# Fitting a helical minibinder to an addiction module antidote

One glutamate stands out on the surface of this target, an addiction module antidote protein. It sits on a helix just past a loop bearing acidic side chains, beside a stretch of leucines and other hydrophobic residues. A 92-residue minibinder lies across this mixed surface, and we follow it as mutations are tried on the running best design. None of these binders has been made or assayed, so every structure and every effect on binding is a computed prediction.

Target sequence: MKEEPSKPPRDRSHDEAMAELYRDDPALALELINNILVDGDHGELLAVLRQLTRAFGGVPAVAQAAKLNPTQLYRTLSPEGNPSLSTLTAILDAMGLRLAVEPRQPERPFPAPAA

Starting binder: DEEIEEIRNDFNDLAEEIRDQFEEGGRINPEEVRRLIQDYRRKARRLIRRAEREGSEAAERLFELRQRFVVALLRLVRELLEEEEEEEEEEQ

That glutamate is the target's Glu44. In the starting model, the binder's Arg41, on helix 2, forms salt bridges with it and with Asp39. From helix 3, the binder's Arg66 pairs with the target's Asp41 and Glu44, while Phe63 rests against Gly43, Glu44 and Ala47. Farther along, the binder's Gln67 hydrogen-bonds to the target's His14, Tyr22 and Gln51. Binder residues Val71, Leu74 and Arg75 together cover the target's Leu21, Leu28 and Leu32, and the binder's Arg78 reaches Asp25. All mutations below are in the binder.

## Step 1: p.Glu64Arg

The helix 3 mutation p.Glu64Arg is predicted to weaken binding sharply. The glutamate leans on the target's His14, whereas the arginine finds no lasting partner and the binder adopts a different pose. A positive charge may be a poor neighbour for this histidine.

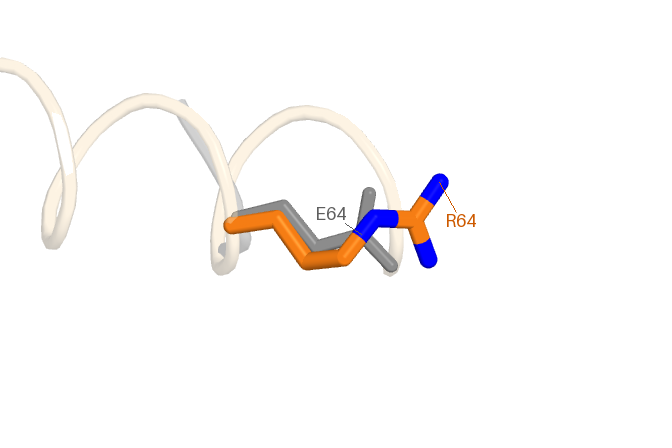
The p.Glu64Arg site with the old binder overlaid on the new pose, old side chain gray and new orange; target residues, blue in these close-ups, are too distant to draw here. Dashes in these pictures mark polar contacts in a single prediction; the text follows the consensus of the predictions, so the two can differ.

## Step 2: p.Arg45Asp

With p.Arg45Asp on helix 2, the design is predicted to bind far worse. The arginine only grazes the target's Asp41, the aspartate holds no contact, and the pose changes. So small a lost contact hardly explains the result, though an added negative charge near the acidic loop could be repelled.

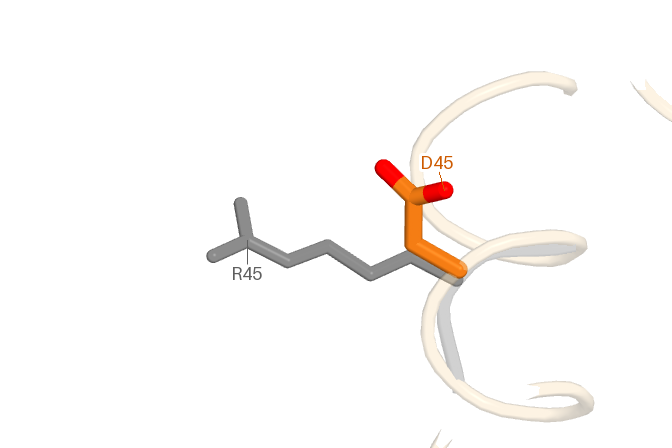
The p.Arg45Asp site, with the old binder overlaid on the new pose and no target residue near enough to show.

## Step 3: p.Arg66His/p.Gln67Tyr/p.Arg78Tyr

Changing helix 3 with p.Arg66His/p.Gln67Tyr/p.Arg78Tyr is predicted to be very harmful. The salt bridges from binder positions 66 and 78 vanish, and His66 is left without a partner. In a different pose, Tyr67 hydrogen-bonds to the target's Asp25 and lies against Ala27, Leu28 and Glu31, while Tyr78 reaches the target's Tyr22, Leu32, Val48 and Gln51. These new contacts apparently fail to replace the old ones, but no single mutation can be blamed.

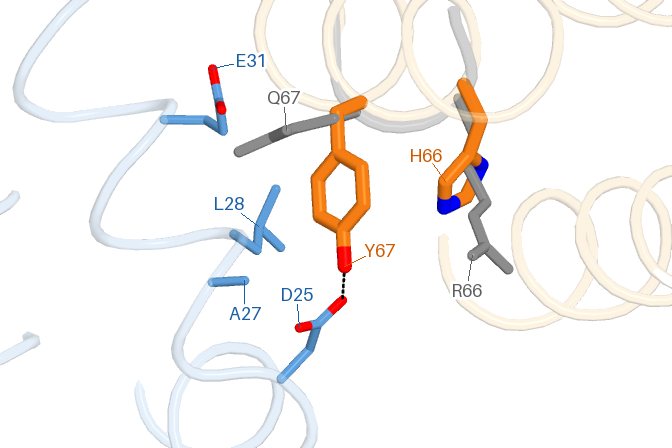
p.Gln67Tyr and p.Arg66His with the target's Asp25, Ala27, Leu28 and Glu31, the old binder overlaid on the new pose.

## Step 4: p.Glu31Lys/p.Gln67Tyr/p.Leu74Tyr

The combination p.Glu31Lys/p.Gln67Tyr/p.Leu74Tyr is predicted to weaken binding severely. The binder cannot be placed reliably, so there are no new contacts to read. Its Glu31 merely brushes the target's Gln105, but Gln67 and Leu74 sit in the middle of the interface, where bulky tyrosines might not fit.

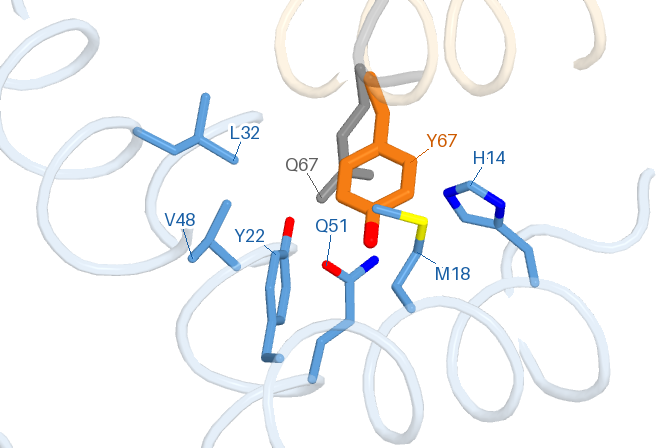
p.Gln67Tyr overlaid on the earlier pose, among the target's His14, Met18, Tyr22, Leu32, Val48 and Gln51.

## Step 5: p.Glu60Arg

On helix 3, p.Glu60Arg is predicted to be harmless, with no clear gain either. The glutamate touches the target's Arg10, and the arginine gives that up. Elsewhere, the binder's Gln67 settles against the target's His14 and its Arg75 leaves Leu21. The Arg10 contact seems dispensable, and the starting design remains the running best.

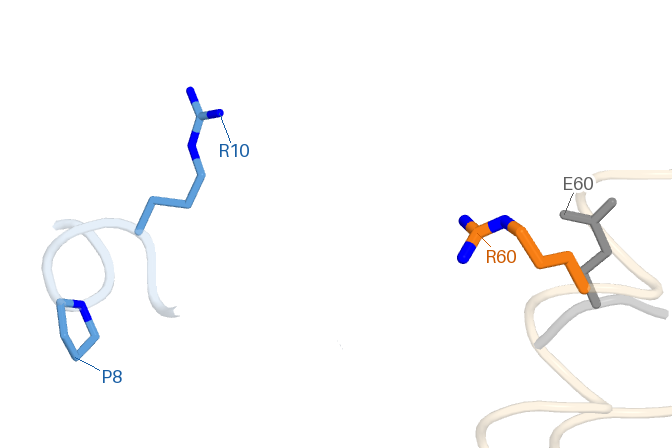
p.Glu60Arg near the target's Pro8 and Arg10.

## Step 6: p.Arg68Glu

Also on helix 3, p.Arg68Glu is predicted to strengthen binding. The arginine has no stable partner, but the glutamate lies against the target's His14 and hydrogen-bonds to it. A carboxylate is a natural acceptor for a histidine ring's NH, which may explain the gain. The binder also picks up a backbone hydrogen bond from Arg34 to the target's Asn35 and a contact from Val70 to Leu32. This design becomes the running best.

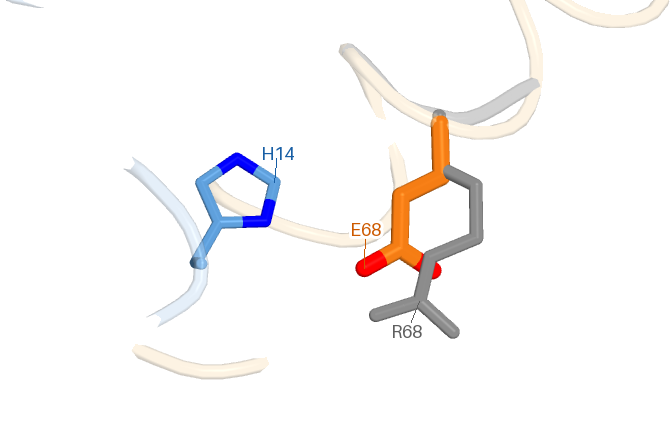
p.Arg68Glu beside the target's His14.

## Step 7: p.Glu31Gly/p.Arg41Tyr/p.Arg78Glu

A design carrying p.Glu31Gly/p.Arg41Tyr/p.Arg78Glu is predicted to bind much worse, and no dependable pose emerges. The mutations remove the arginine that pairs with the target's Asp39 and Glu44, and put an acid where the partner of its Asp25 used to be. Glycine may also loosen helix 2, although the binder's Glu31 holds no contact to lose. These effects cannot be separated.

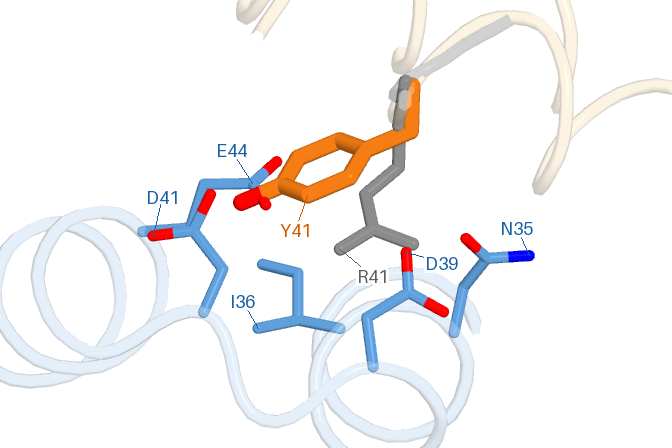
p.Arg41Tyr overlaid on the earlier pose, with the target's Asn35, Ile36, Asp39, Asp41 and Glu44.

## Step 8: p.Arg45Pro/p.Arg66Glu/p.Arg78Lys

Together, p.Arg45Pro/p.Arg66Glu/p.Arg78Lys are predicted to be highly harmful. The binder's position is again uncertain. Proline tends to disrupt helices, and a glutamate at binder position 66 would face the target's Asp41 and Glu44 with the same charge. Lysine at least preserves the positive charge opposite the target's Asp25, but its own effect is unknown.

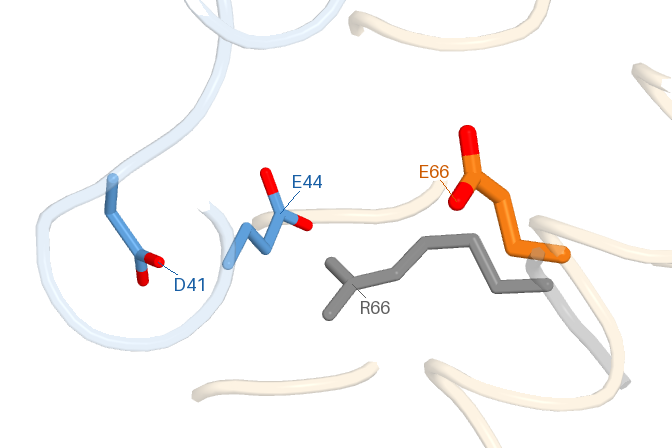
p.Arg66Glu with the target's Asp41 and Glu44.

## Step 9: p.Ile37Leu/p.Gln67Met/p.Leu81Arg

With p.Ile37Leu/p.Gln67Met/p.Leu81Arg, the design is predicted to bind better, and all three mutations join Glu68 in the running best. The clearest change is at binder position 67. Glutamine's hydrogen bonds go, and methionine nestles among the target's Met18, Glu44, Ala47 and Val48. A flexible, nonpolar side chain plausibly suits this largely hydrophobic spot. Leu37 skims the target's Asn35 just as isoleucine does, and position 81 stays out of contact.

The pose also shifts. The binder's Arg34 gains a salt bridge and its Gln38 a hydrogen bond, both to the target's Asp39, while backbone hydrogen bonds with Asn35 and a contact with Val38 are lost. Met67 is a tempting explanation, but the credit belongs to the set.

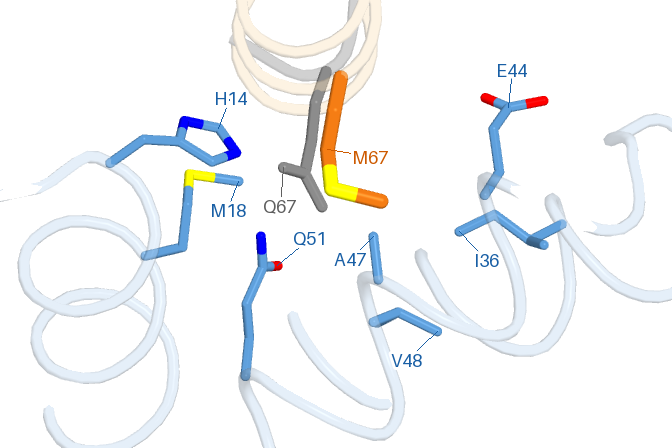
p.Gln67Met among the target's His14, Met18, Ile36, Glu44, Ala47, Val48 and Gln51.

## Step 10: p.Arg66Glu

Taken alone, p.Arg66Glu is predicted to weaken binding greatly. Salt bridges to the target's Asp41 and Glu44 give way to a negative charge close to Glu44. The pose shifts, and although the binder's Arg41 gains a salt bridge with the target's Asp39, Arg34 loses its own. Both lost attraction and added repulsion probably contribute.

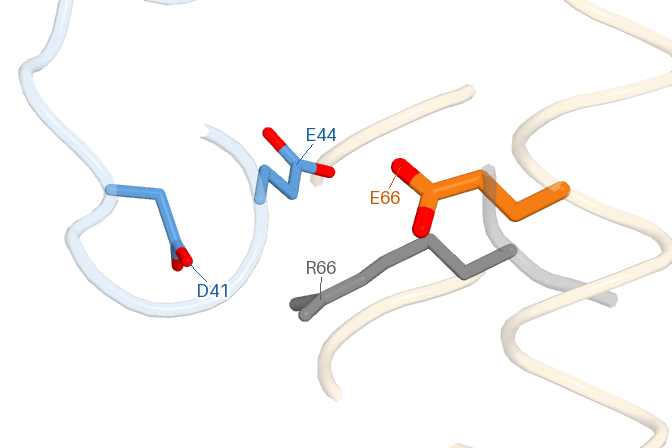
p.Arg66Glu opposite the target's Asp41 and Glu44.

## Step 11: p.Leu37Pro/p.Gln38Gly/p.Val70Arg

The set p.Leu37Pro/p.Gln38Gly/p.Val70Arg is predicted to be very harmful. Where valine is only lightly engaged, Arg70 forms salt bridges with the target's Asp39 and Glu44, hydrogen-bonds to Asn35 and lies along Leu32 and Ile36. But neither Pro37 nor Gly38 holds a contact, and the binder's Gln38 and Arg34 bonds to the target's Asp39 are gone. Adjacent proline and glycine may destabilize helix 2, so Arg70's own worth stays open.

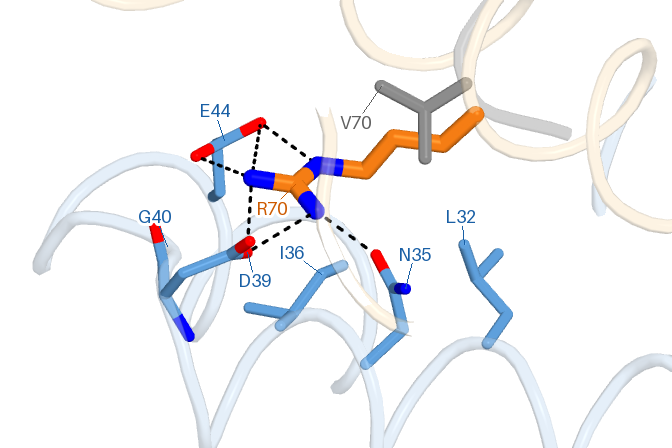
p.Val70Arg with the target's Leu32, Asn35, Ile36, Asp39, Gly40 and Glu44.

## Step 12: p.Arg34Leu/p.Leu37Ala/p.Arg66Trp

After p.Arg34Leu/p.Leu37Ala/p.Arg66Trp, the binder is predicted to bind far worse. In a shifted pose, Leu34 meets the target's Glu31 and Leu32, Trp66 meets Ile36, and Ala37 has no partner. The old arginines' salt bridges to the target's Asp39, Asp41 and Glu44 disappear. The binder's Arg41 and Arg45 form new ones, but these and the added hydrophobic contacts seem a poor exchange.

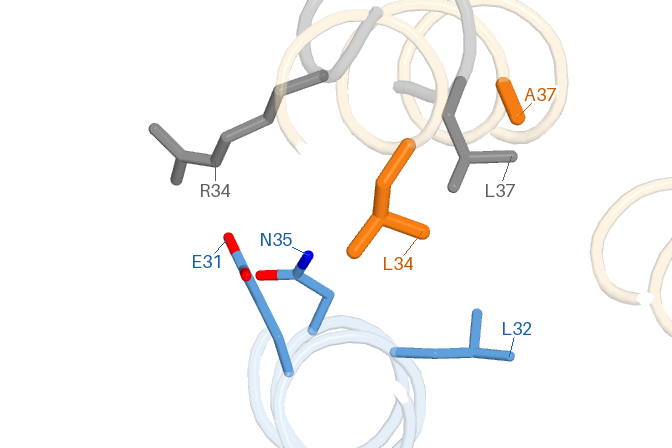
p.Arg34Leu and p.Leu37Ala with the target's Glu31, Leu32 and Asn35, the old binder overlaid on the new pose.

## Step 13: p.Arg41Thr

The helix 2 mutation p.Arg41Thr is predicted to weaken binding substantially. Arginine spans the target's Asn35, Asp39, Gly40 and Glu44, while the short, neutral threonine only just reaches Asp39. The pose shifts, and the binder's Arg34 and Arg66 lose their salt bridges to the target's Asp39 and Asp41, respectively. Arg41 may help hold its neighbours in register.

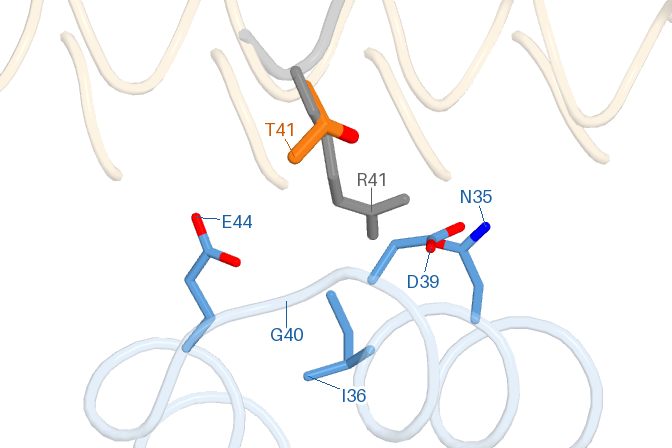
p.Arg41Thr with the target's Asn35, Ile36, Asp39, Gly40 and Glu44.

## Step 14: p.Glu64Leu

For p.Glu64Leu, the prediction is a harmful effect, though not a drastic one. Leucine still touches the target's His14, and the binder's Leu74 loses contact with the target's Glu31. The contacts explain little here. Since arginine also fares worse at this position, the histidine may prefer an acidic neighbour.

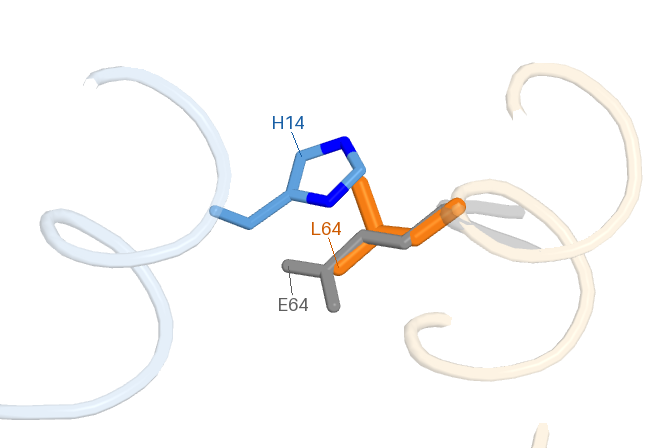
p.Glu64Leu beside the target's His14.

## Step 15: p.Arg66Val

With p.Arg66Val, the design is predicted to bind much worse. Valine cannot reach the target's Asp41 or Glu44, and the pose shifts. The binder's Arg34 and Gln38 let go of the target's Asp39, while its Arg41 and Arg45 pick up salt bridges to Asp39 and Glu44. Valine brings no repelling charge, which suggests that losing the arginine is costly in itself.

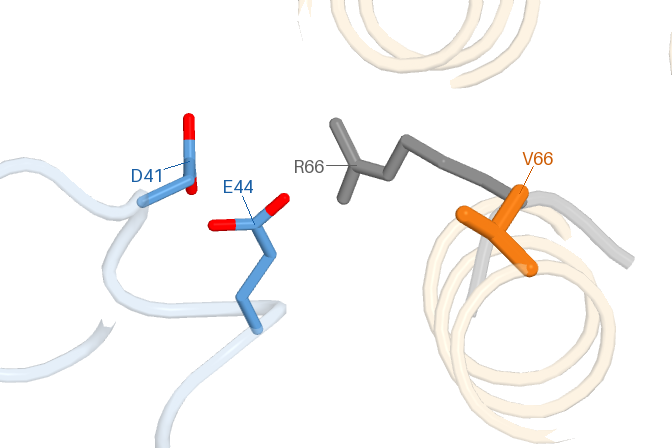
p.Arg66Val with the target's Asp41 and Glu44.

## Step 16: p.Arg41Lys/p.Arg45Ala/p.Arg75Gln

The mutations p.Arg41Lys/p.Arg45Ala/p.Arg75Gln are predicted to weaken binding markedly. Lys41 keeps the hydrogen bond to the target's Asn35 and pairs with Asp39 and Glu44, but no longer lies against Gly40. Gln75 retains the target's Leu28 and loses Leu21, and position 45 has no stable contact before or after. The binder's Arg34 also releases the target's Asp39, and its Glu60 comes near the like-charged Asp11. Several small losses may add up, as may the drop in positive charge.

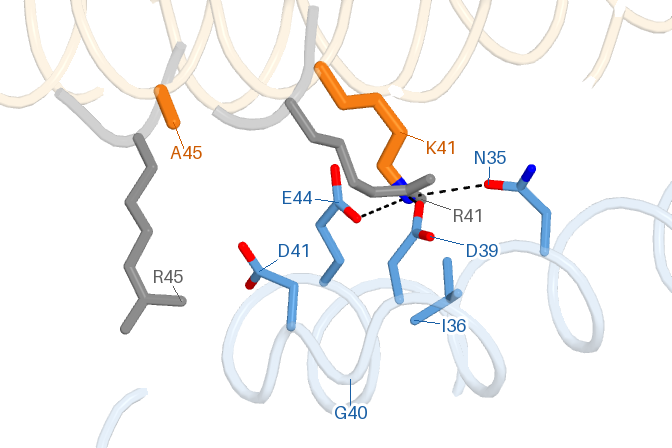
p.Arg41Lys and p.Arg45Ala with the target's Asn35, Ile36, Asp39, Gly40, Asp41 and Glu44.

## Step 17: p.Arg41Tyr

On its own, p.Arg41Tyr is predicted to be strongly harmful. Tyrosine hydrogen-bonds to the target's Asn35 and covers Asp39, Gly40 and Glu44, much as arginine does. However, it cannot form the salt bridge to Glu44, and the binder's Arg34 loses its bridge to Asp39. Reach without charge appears insufficient.

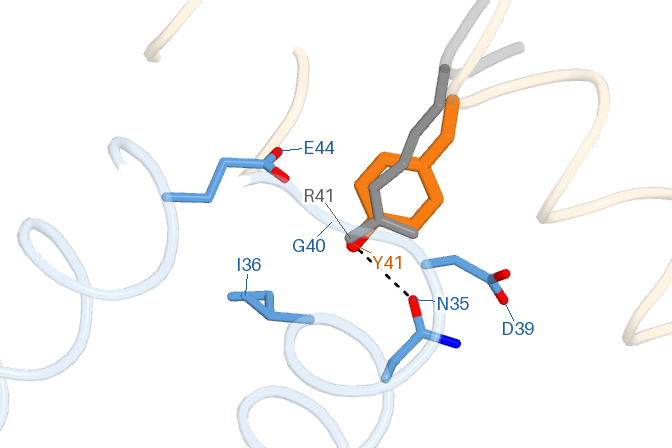
p.Arg41Tyr with the target's Asn35, Ile36, Asp39, Gly40 and Glu44.

## Step 18: p.Phe63Tyr/p.Val71Tyr/p.Arg78Gln

On helix 3, p.Phe63Tyr/p.Val71Tyr/p.Arg78Gln is predicted to be harmless, leaving binding about the same. Tyr63 loses phenylalanine's hold on the target's Gly43, Glu44 and Ala47, and Gln78 trades the Asp25 salt bridge for glancing contacts. Meanwhile Tyr71 spreads across the target's Met18, Leu21, Tyr22 and Leu28, where valine meets Leu21 and Leu32. Gains and losses may cancel, and the running best is unchanged.

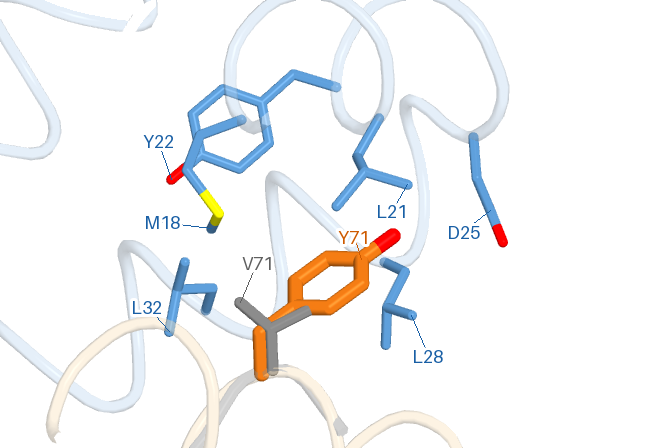
p.Val71Tyr among the target's Met18, Leu21, Tyr22, Asp25, Leu28 and Leu32.

## The final design

The best design comes from step 9 and carries p.Ile37Leu/p.Gln67Met/p.Arg68Glu/p.Leu81Arg. It is predicted to bind far better than the starting binder, and its interface is modelled with confidence.

Final binder: DEEIEEIRNDFNDLAEEIRDQFEEGGRINPEEVRRLLQDYRRKARRLIRRAEREGSEAAERLFELRMEFVVALLRLVRELREEEEEEEEEEQ

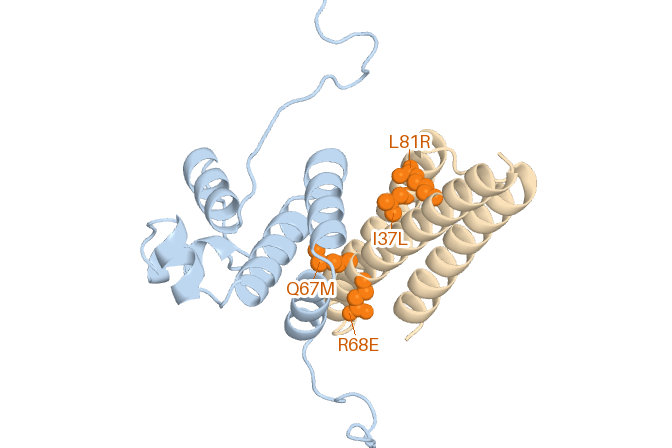
The final complex, with the target pale blue, the binder pale orange and side chains that differ from the start as orange spheres.

## What this target wants

Above all, the predictions favor long, positively charged side chains facing the target's Asp39, Asp41 and Glu44. Arginines at binder positions 41 and 66 have the firmest support, since every single substitution tried at either is predicted to be very harmful. The binder's Arg34 and Gln38 complete this network at Asp39, though neither is tested alone.

At the target's His14, the predictions favor acids, namely the binder's Glu64 and Glu68. In between, they favor hydrophobic cover, with the binder's Phe63 and Met67 near the target's Ala47, and Val71, Leu74 and the long stem of Arg75 over the target's leucines. Evidence for these comes only from contacts and combined mutations. Binder position 60 looks tolerant, and Phe63, Val71 and Arg78 can change together at no clear predicted cost.

The predictions argue against acids at binder positions 45 and 66, and against neutral replacements for Arg41 or Arg66, whether small or bulky. Proline or glycine in helix 2 and tyrosine at position 67 also look risky, although they appear only alongside other mutations.